# Fitting a nanobody along a strand of an MPN domain

An isoleucine sits midway along a target strand, offering its backbone to one nanobody loop and its side chain to another. The target is an MPN domain-containing protein from Bacteroidota. Every structure and outcome here is computed by a predictive model, not measured.

Target sequence: MVSRGGLTATLVDVRMILKKALELSATGMIISHNHPSGKLQPSSGDKQVTKKIKEAAKVMDIMVLDHIIIAGTSYFSFADEGLM

Starting nanobody: DVQLVESGGGLVQPGGSLRLSCAASGFTINDYVMGWFRQAPGKEREFIGAILPGVDYTYYAVSEKGRFTISRDNSKNTLYLQMNSLRPEDTAVYYCAAADGLVILLISPGFFDYWGQGTLVTVSS

Backbone model:
């Protein structure tokens, strides 16, 4: 079971996410995390993490389809903004 | 006791539209990843799309993009699937499903913990 809020620690959790995806024979995933500040814009760290998990998943034929930043009831989609 | 009950299935002509409902009890749908799957005779369960908890972000399988819309009504604790431009190949039993996954959605039936019994949609002239 993937932990709630685990994406904030995603660099540490990438192996656990991919292990679960392999166990379930998943072909794709959508990842998300919160910005407690309320700001929707991705940080440079967010962009780097997205690239890293996307590359790692791709080696296993698993697509990272989107990365969603959540602030309250609003969200920012990497895919919608052309950043995937 | 957790329960998902789909309704709204039936016979529809090609090109027609249908709205499926999934009434949930025993949990709040806005706290869960909610998804729709379908299973045609002799085939594996196929992912249609999902909506994330707390926000109106939806993701759709590429093959269904543009024809199907997922929404929820939190006041009725109900998930919907609006299906337009229906084709005979859309004939299947449609299932709604729920997963407790706030950080990640994995595209796999095994990711989802709760399932409805399904509602049959037949697209035929």
């Amino acid at each position: 079971m993937v932990s709630r809020g685990g994406l904030t620690a995603t660099l540490v959790d990438v192996r656990m996410i991919l292990k679960k995806a392999l166990e379930l024979s998943a072909t794709g995933m959508i990842i998300s995390h919160n910005h407690p500040s309320g700001k929707l814009q991705p940080s440079s760290g967010d962009k780097q993490v997205t690239k890293k998990i996307k590359e790692a998943a791709k080696v296993m034929d698993i697509m990272v389809l989107d990365h969603i930043i959540i602030a309250g009831t609003s969200y920012f989609s990497f895919a919608d903004e052309g950043l995937m | 006791d957790v329960q998902l009950v789909e309704s709204g299935g039936g016979l529809v002509q090609p090109g027609g539209s249908l709205r499926l409902s999934c009434a949930a009890s025993g949990f709040t749908i806005n706290d869960y990843v909610m998804g729709w799957f379908r299973q045609a005779p002799g085939k594996e369960r196929e992912f249609i799309g999902a909506i994330l908890p707390g926000v109106d972000y939806t993701y759709y399988a590429v093959s269904e993009k543009g024809r199907f819309t997922i929404s929820r009504d939190n006041s009725k604790n109900t998930l919907y699937l609006q299906m337009n431009s229906l084709r005979p190949e859309d004939t299947a039993v449609y299932y709604c499903a729920a997963a407790d996954g706030l950080v990640i959605l994995l595209i796999s039936p095994g990711f989802f913990d709760y399932w409805g019994q399904g509602t049959l949609v037949t697209v035929s002239s």

Numbering runs sequentially along each chain, with no antibody scheme. At the start, the binder's CDR3 loop lies beside that strand, making backbone hydrogen bonds with target Gly28, Ser32 and the central isoleucine, Ile30. Its CDR2 loop covers a neighbouring patch that includes target Asp66, Ile68 and Tyr75. Each step applies one or more swaps to the current lead, the best design so far.

## The CDR2 tyrosines and the CDR3 flanks

Step 1. Is the Y57V+Y59F variant predicted to be a weaker or stronger partner for the target?

Result: Weaker, the prediction says, so the starting design stays. Binder Tyr57 lies against target Ile30, Asp66, Ile68 and Tyr75 and hydrogen-bonds to Asp66, whereas valine reaches only Ile68 and Tyr75. Binder Phe59 keeps target Ile30 but trades Leu65 for Asp66 and Ile68. Losing the broad ring at 57 may be the cost, though the swaps are not separated.

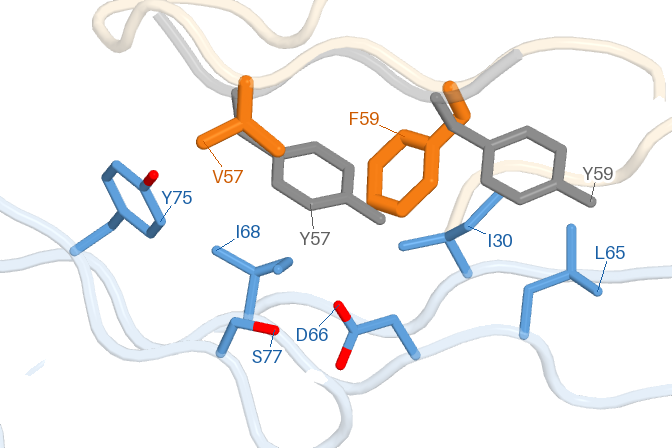
Y57V+Y59F, with old side chains in gray, new ones in orange and target residues, including Ile30, Asp66, Ile68 and Tyr75, in blue. The close-ups each come from a single predicted structure, whose polar contacts are dashed; the discussion ignores those that don't recur across predictions.

Step 2. Would D100R be expected to give me a better binder than I have now?

Result: Yes, a better predicted binder, and D100R joins the current lead. Neither aspartate nor arginine makes a lasting target contact from this CDR3 position, and binder Val103 loses a hydrogen bond to target Ser32 while keeping their backbone pairing. The charge reversal could matter, but the contacts do not explain the gain.

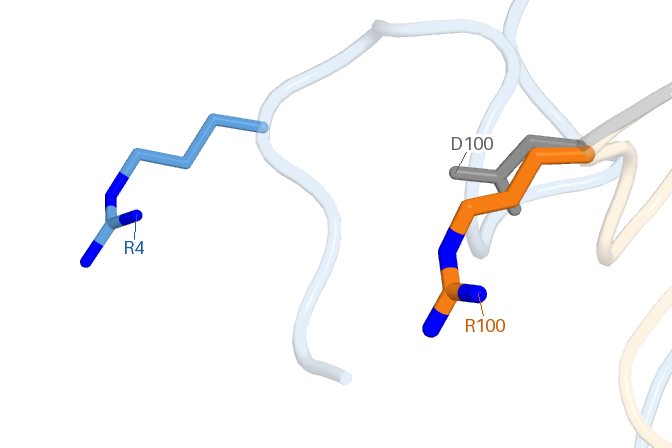
D100R, shown with target Arg4.

Step 3. Is S108V a gain-of-affinity swap in the model?

Result: No, predicted affinity is about the same, and serine stays. Binder Ser108 hydrogen-bonds to the backbone of target Leu24 and rests against Leu24 and Ala26. Valine keeps that packing but has no hydroxyl, which suggests the hydrogen bond is dispensable.

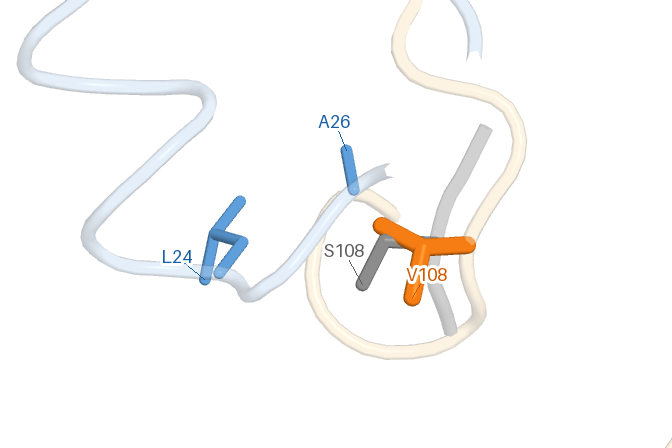
S108V beside target Leu24 and Ala26.

## The paired strand and its neighbours

Step 4. What is the verdict on L105A?

Result: Neutral in the prediction, so the current lead is unchanged. Binder Leu105 both pairs with the backbone of target Ile30 and leans against that residue. Alanine gives up the packing and keeps the hydrogen bonding, so the backbone seems to matter more here than a large side chain.

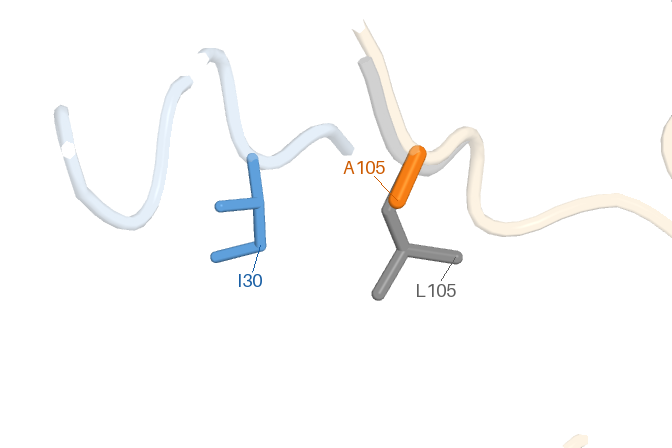
L105A beside target Ile30.

Step 5. Is predicted binding gained or reduced with L105D?

Result: Greatly reduced in the model, and the swap is dropped. Like alanine, aspartate keeps the backbone link to target Ile30 without the packing. This time, however, the pairing fails on both sides, between binder Val103 and target Ser32 and between binder Ile107 and target Gly28. Since alanine is tolerated, the likely problem is a charge that is costly to bury beside a hydrophobic residue.

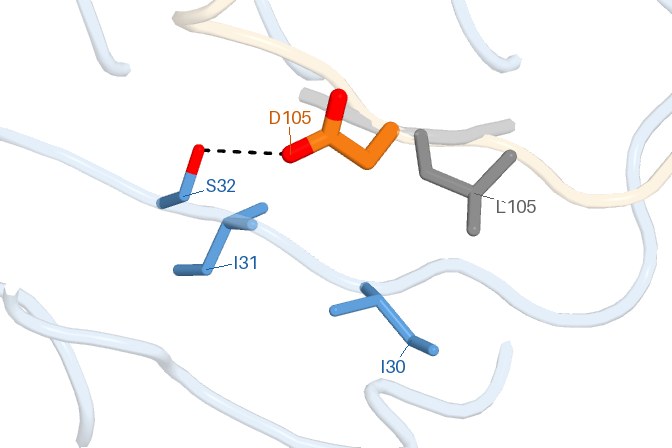
L105D with target Ile30, Ile31 and Ser32.

Step 6. Does G54D+I107V make a weaker or stronger partner in the model?

Result: A weaker predicted partner, so neither swap is kept. Binder position 54 in CDR2 only grazes target Gly72 and Thr73, before and after. In CDR3, Val107 holds on to target Gly28 and adds backbone pairing with Thr27, but lacks isoleucine's reach to Leu65. Either that lost packing or the loss of a flexible glycine could be responsible.

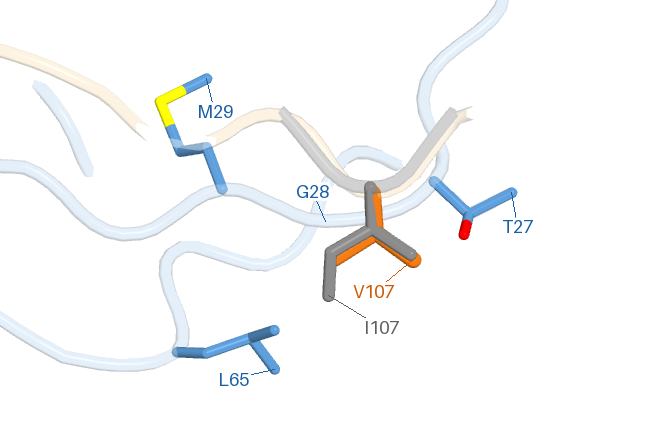
I107V with target Thr27, Gly28, Met29 and Leu65.

Step 7. If I ordered L105F+G110F, should I expect a better binder?

Result: No, a worse one is predicted, and the current lead stands. Binder Phe105 keeps leucine's contacts with target Ile30, while Phe110 settles against target Leu24, which glycine only brushes. The added contact does not explain the decline; either ring might strain the loop.

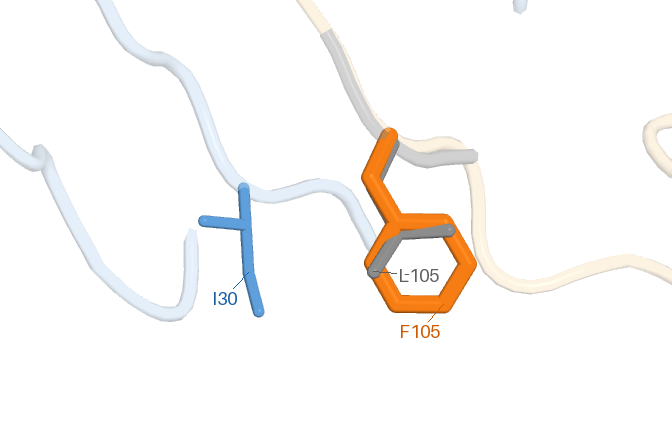
L105F beside target Ile30.

Step 8. Does Y57F+V103I raise the modelled affinity?

Result: No, modelled affinity holds level, and both swaps are set aside. Binder Phe57 covers the same target residues as tyrosine but cannot hydrogen-bond to Asp66. Binder Ile103 keeps the backbone pairing with target Ser32 and adds contact with Leu7. Both changes may be harmless, or they may offset each other.

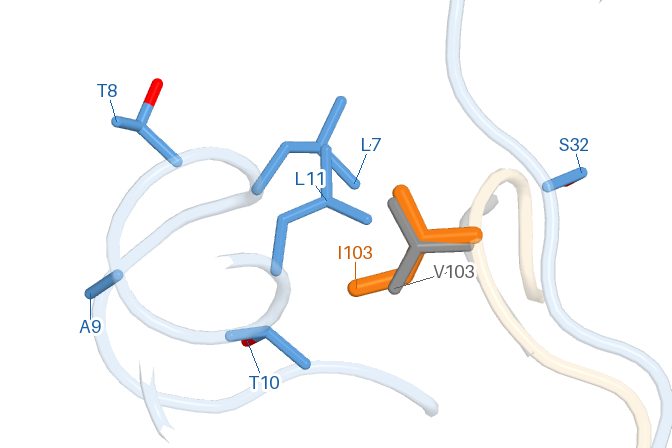
V103I with target residues including Leu7 and Ser32.

Step 9. And the verdict on L102G+I104V?

Result: Beneficial, by prediction, and both swaps join D100R in the current lead. Binder position 102 hydrogen-bonds to target Ser32 through its backbone, which glycine can still do. Binder Val104 retains target Ile17 and Met29 but loses Ile31. Smaller side chains may let CDR3 settle more easily, although the contacts show no clear gain and neither swap can be credited alone.

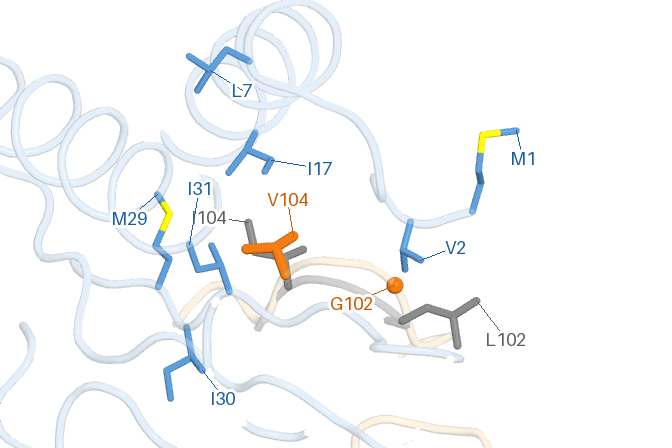
L102G+I104V with target residues including Ile17, Met29, Ile30 and Ile31.

## Side chains across CDR2 and CDR3

Step 10. With Y57F alone, is modelled binding gained or reduced?

Result: Neither; it is predicted to stay about the same, so tyrosine remains. Binder Phe57 loses both its hydrogen bond and its packing with target Asp66 but still covers Ile30, Ile68 and Tyr75. This points to the ring on the hydrophobic patch as the useful part of the tyrosine.

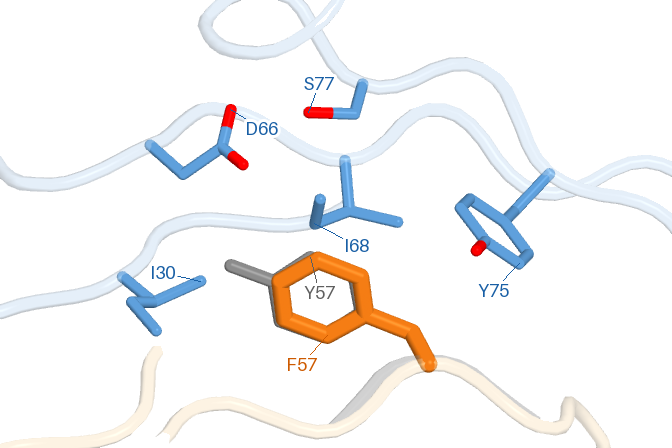
Y57F with target Ile30, Asp66, Ile68, Tyr75 and Ser77.

Step 11. Is V103I on its own predicted to make a weaker or stronger partner?

Result: Apparently neither, in the model, and it is not kept. Binder Val103 touches target Ile17 and pairs with the backbone of Ser32. Isoleucine does both and also reaches target Ser3, so extra hydrophobic bulk here seems to buy little.

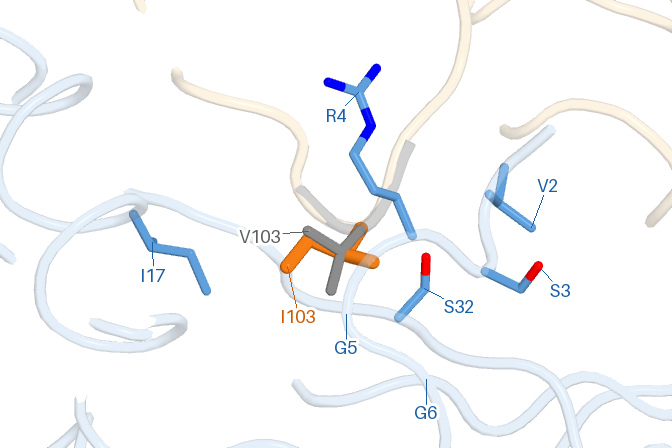
V103I with target residues including Ser3, Ile17 and Ser32.

Step 12. Would S108D be expected to improve on the binder I have?

Result: No, it gives a worse predicted binder and is discarded. Binder Asp108 keeps target Ala26, but leaves Leu24 and hydrogen-bonds to the backbone of Thr27 instead. Valine also lacks serine's hydrogen bond and is tolerated, so the new charge or the lost packing against Leu24 is the likelier cause.

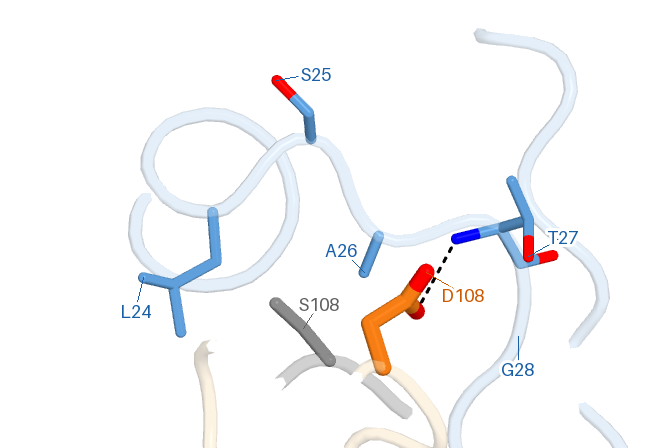
S108D with the target stretch from Leu24 to Gly28.

Step 13. Is D56I a predicted gain-of-affinity swap?

Result: No, computed affinity is essentially unchanged, and aspartate stays. Either side chain at this CDR2 position only skims target Tyr75. With so little contact, even trading a charge for a hydrophobic group appears to make no real difference.

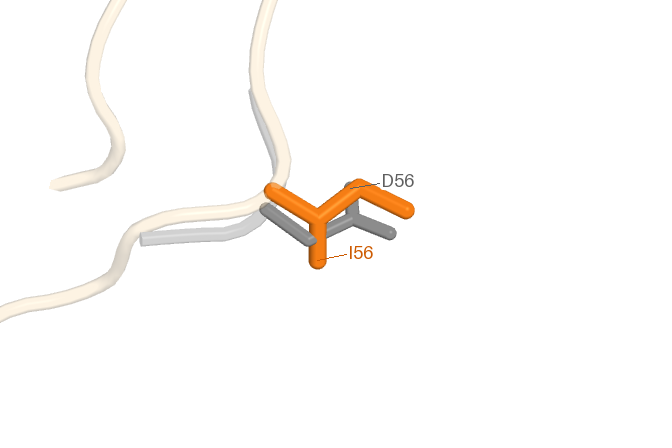
D56I, with no target residue close enough to be drawn.

## The helix edge and the CDR3 strand

Step 14. What verdict does F111M get?

Result: Detrimental in the prediction, so phenylalanine is retained. Binder Phe111 makes only glancing contact with Leu24 on the target helix. Methionine sits more fully against it, while binder Leu105 loses its packing with target Ile30. L105A gives up that same packing without penalty, so the contacts offer no clear explanation.

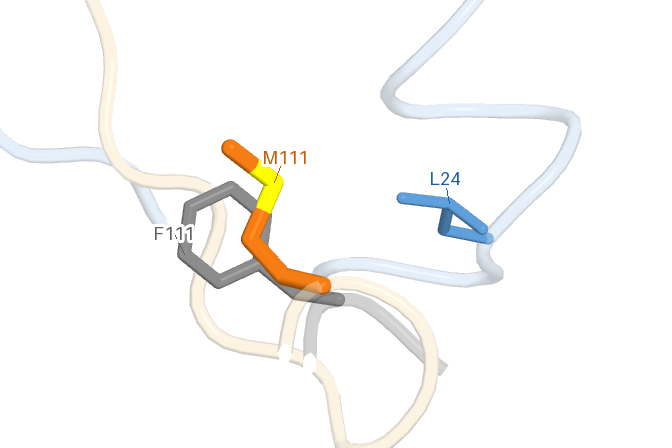
F111M beside target Leu24.

Step 15. Does predicted binding rise or fall with F111L?

Result: It falls in the model, and the current lead holds. Binder Leu111 also rests more fully on target Leu24, and binder Val104 and Leu106 regain target Ile31 and Ala26, respectively. Both non-aromatic replacements fare worse despite closer contact, so the ring may help shape the binder's own loop.

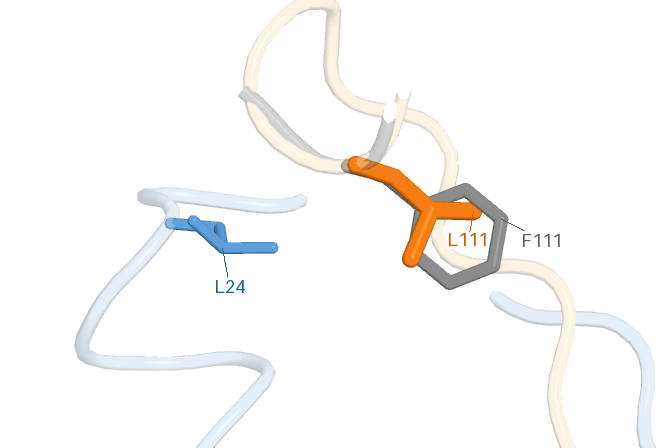
F111L beside target Leu24.

Step 16. Is the V103N variant modelled as a weaker or stronger partner?

Result: Stronger, the prediction suggests, and V103N enters the current lead. Binder Asn103 keeps the backbone pairing with target Ser32 and gives up valine's contact with Ile17, while binder Phe111 comes to rest on target Leu24. With isoleucine no better than valine, a polar side chain may suit this end of the strand, though no new hydrogen bond appears to account for it.

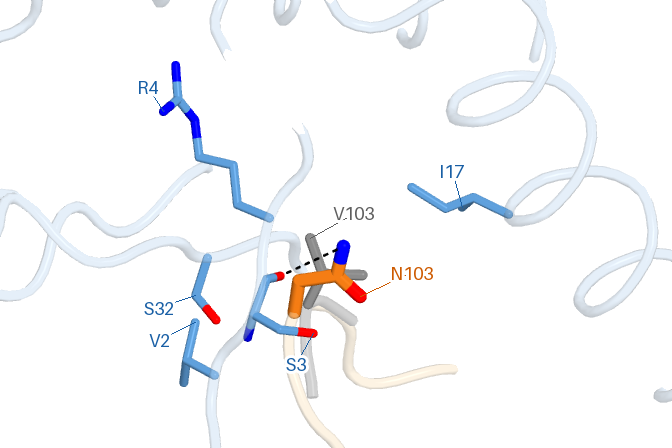
V103N with target Val2, Ser3, Arg4, Ile17 and Ser32.

Step 17. Should I expect a better binder from ordering L105M?

Result: No, an equivalent one is predicted, and leucine stays. Binder Met105 reproduces leucine's backbone pairing and packing with target Ile30, as might be expected of a flexible hydrophobic residue of similar size. Binder Phe111 slips off target Leu24 at no evident cost.

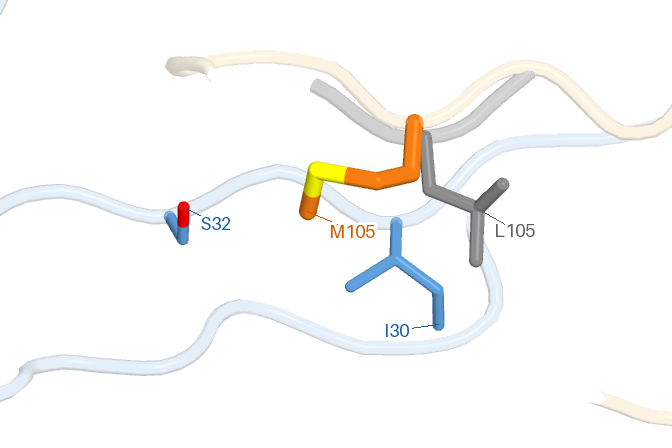
L105M with target Ile30 and Ser32.

## The whole interface

The best design overall carries D100R+L102G+V103N+I104V. It is predicted to be a far better binder than the starting nanobody, and its interface is modelled with confidence.

Final sequence: DVQLVESGGGLVQPGGSLRLSCAASGFTINDYVMGWFRQAPGKEREFIGAILPGVDYTYYAVSEKGRFTISRDNSKNTLYLQMNSLRPEDTAVYYCAAARGGNVLLISPGFFDYWGQGTLVTVSS

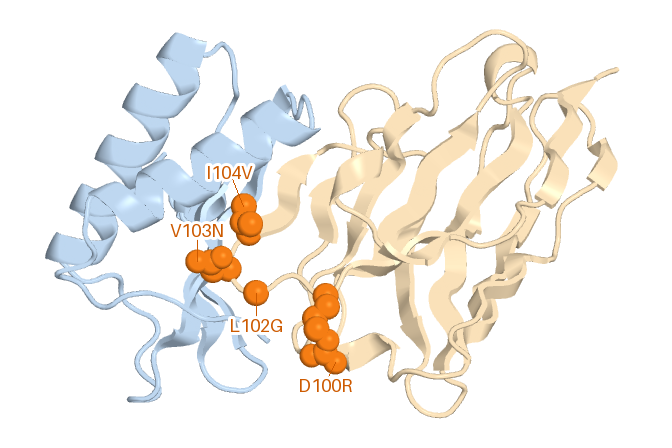
The final complex, with the target in pale blue, the binder in pale orange and the side chains changed from the start as orange spheres.

What does this target want? The predictions favor a CDR3 that pairs along its strand, with the backbones of binder positions 103, 105 and 107 bonded to target Ser32, Ile30 and Gly28. Asparagine does best of those tried at 103, while 105 accepts leucine, methionine or alanine. Between them, hydrophobic Val104 and Leu106 meet target Met29, and Leu106 also reaches the helix at Lys20 and Ala21. Arginine at binder position 100 is favored, as is glycine at 102 together with valine at 104.

In CDR2, the favored design spreads Leu52, Val55, Tyr57 and Tyr59 over the target patch around Ile30, Ile68 and Tyr75, with either tyrosine or phenylalanine serving at 57. Near target Leu24, the predictions favor serine or valine at binder position 108 and phenylalanine at 111.

They argue most strongly against aspartate at 105, and also against aspartate at 108, methionine or leucine at 111, and the combinations Y57V+Y59F, G54D+I107V and L105F+G110F. Overall, they favor keeping the strand paired and its middle uncharged over simply adding contact.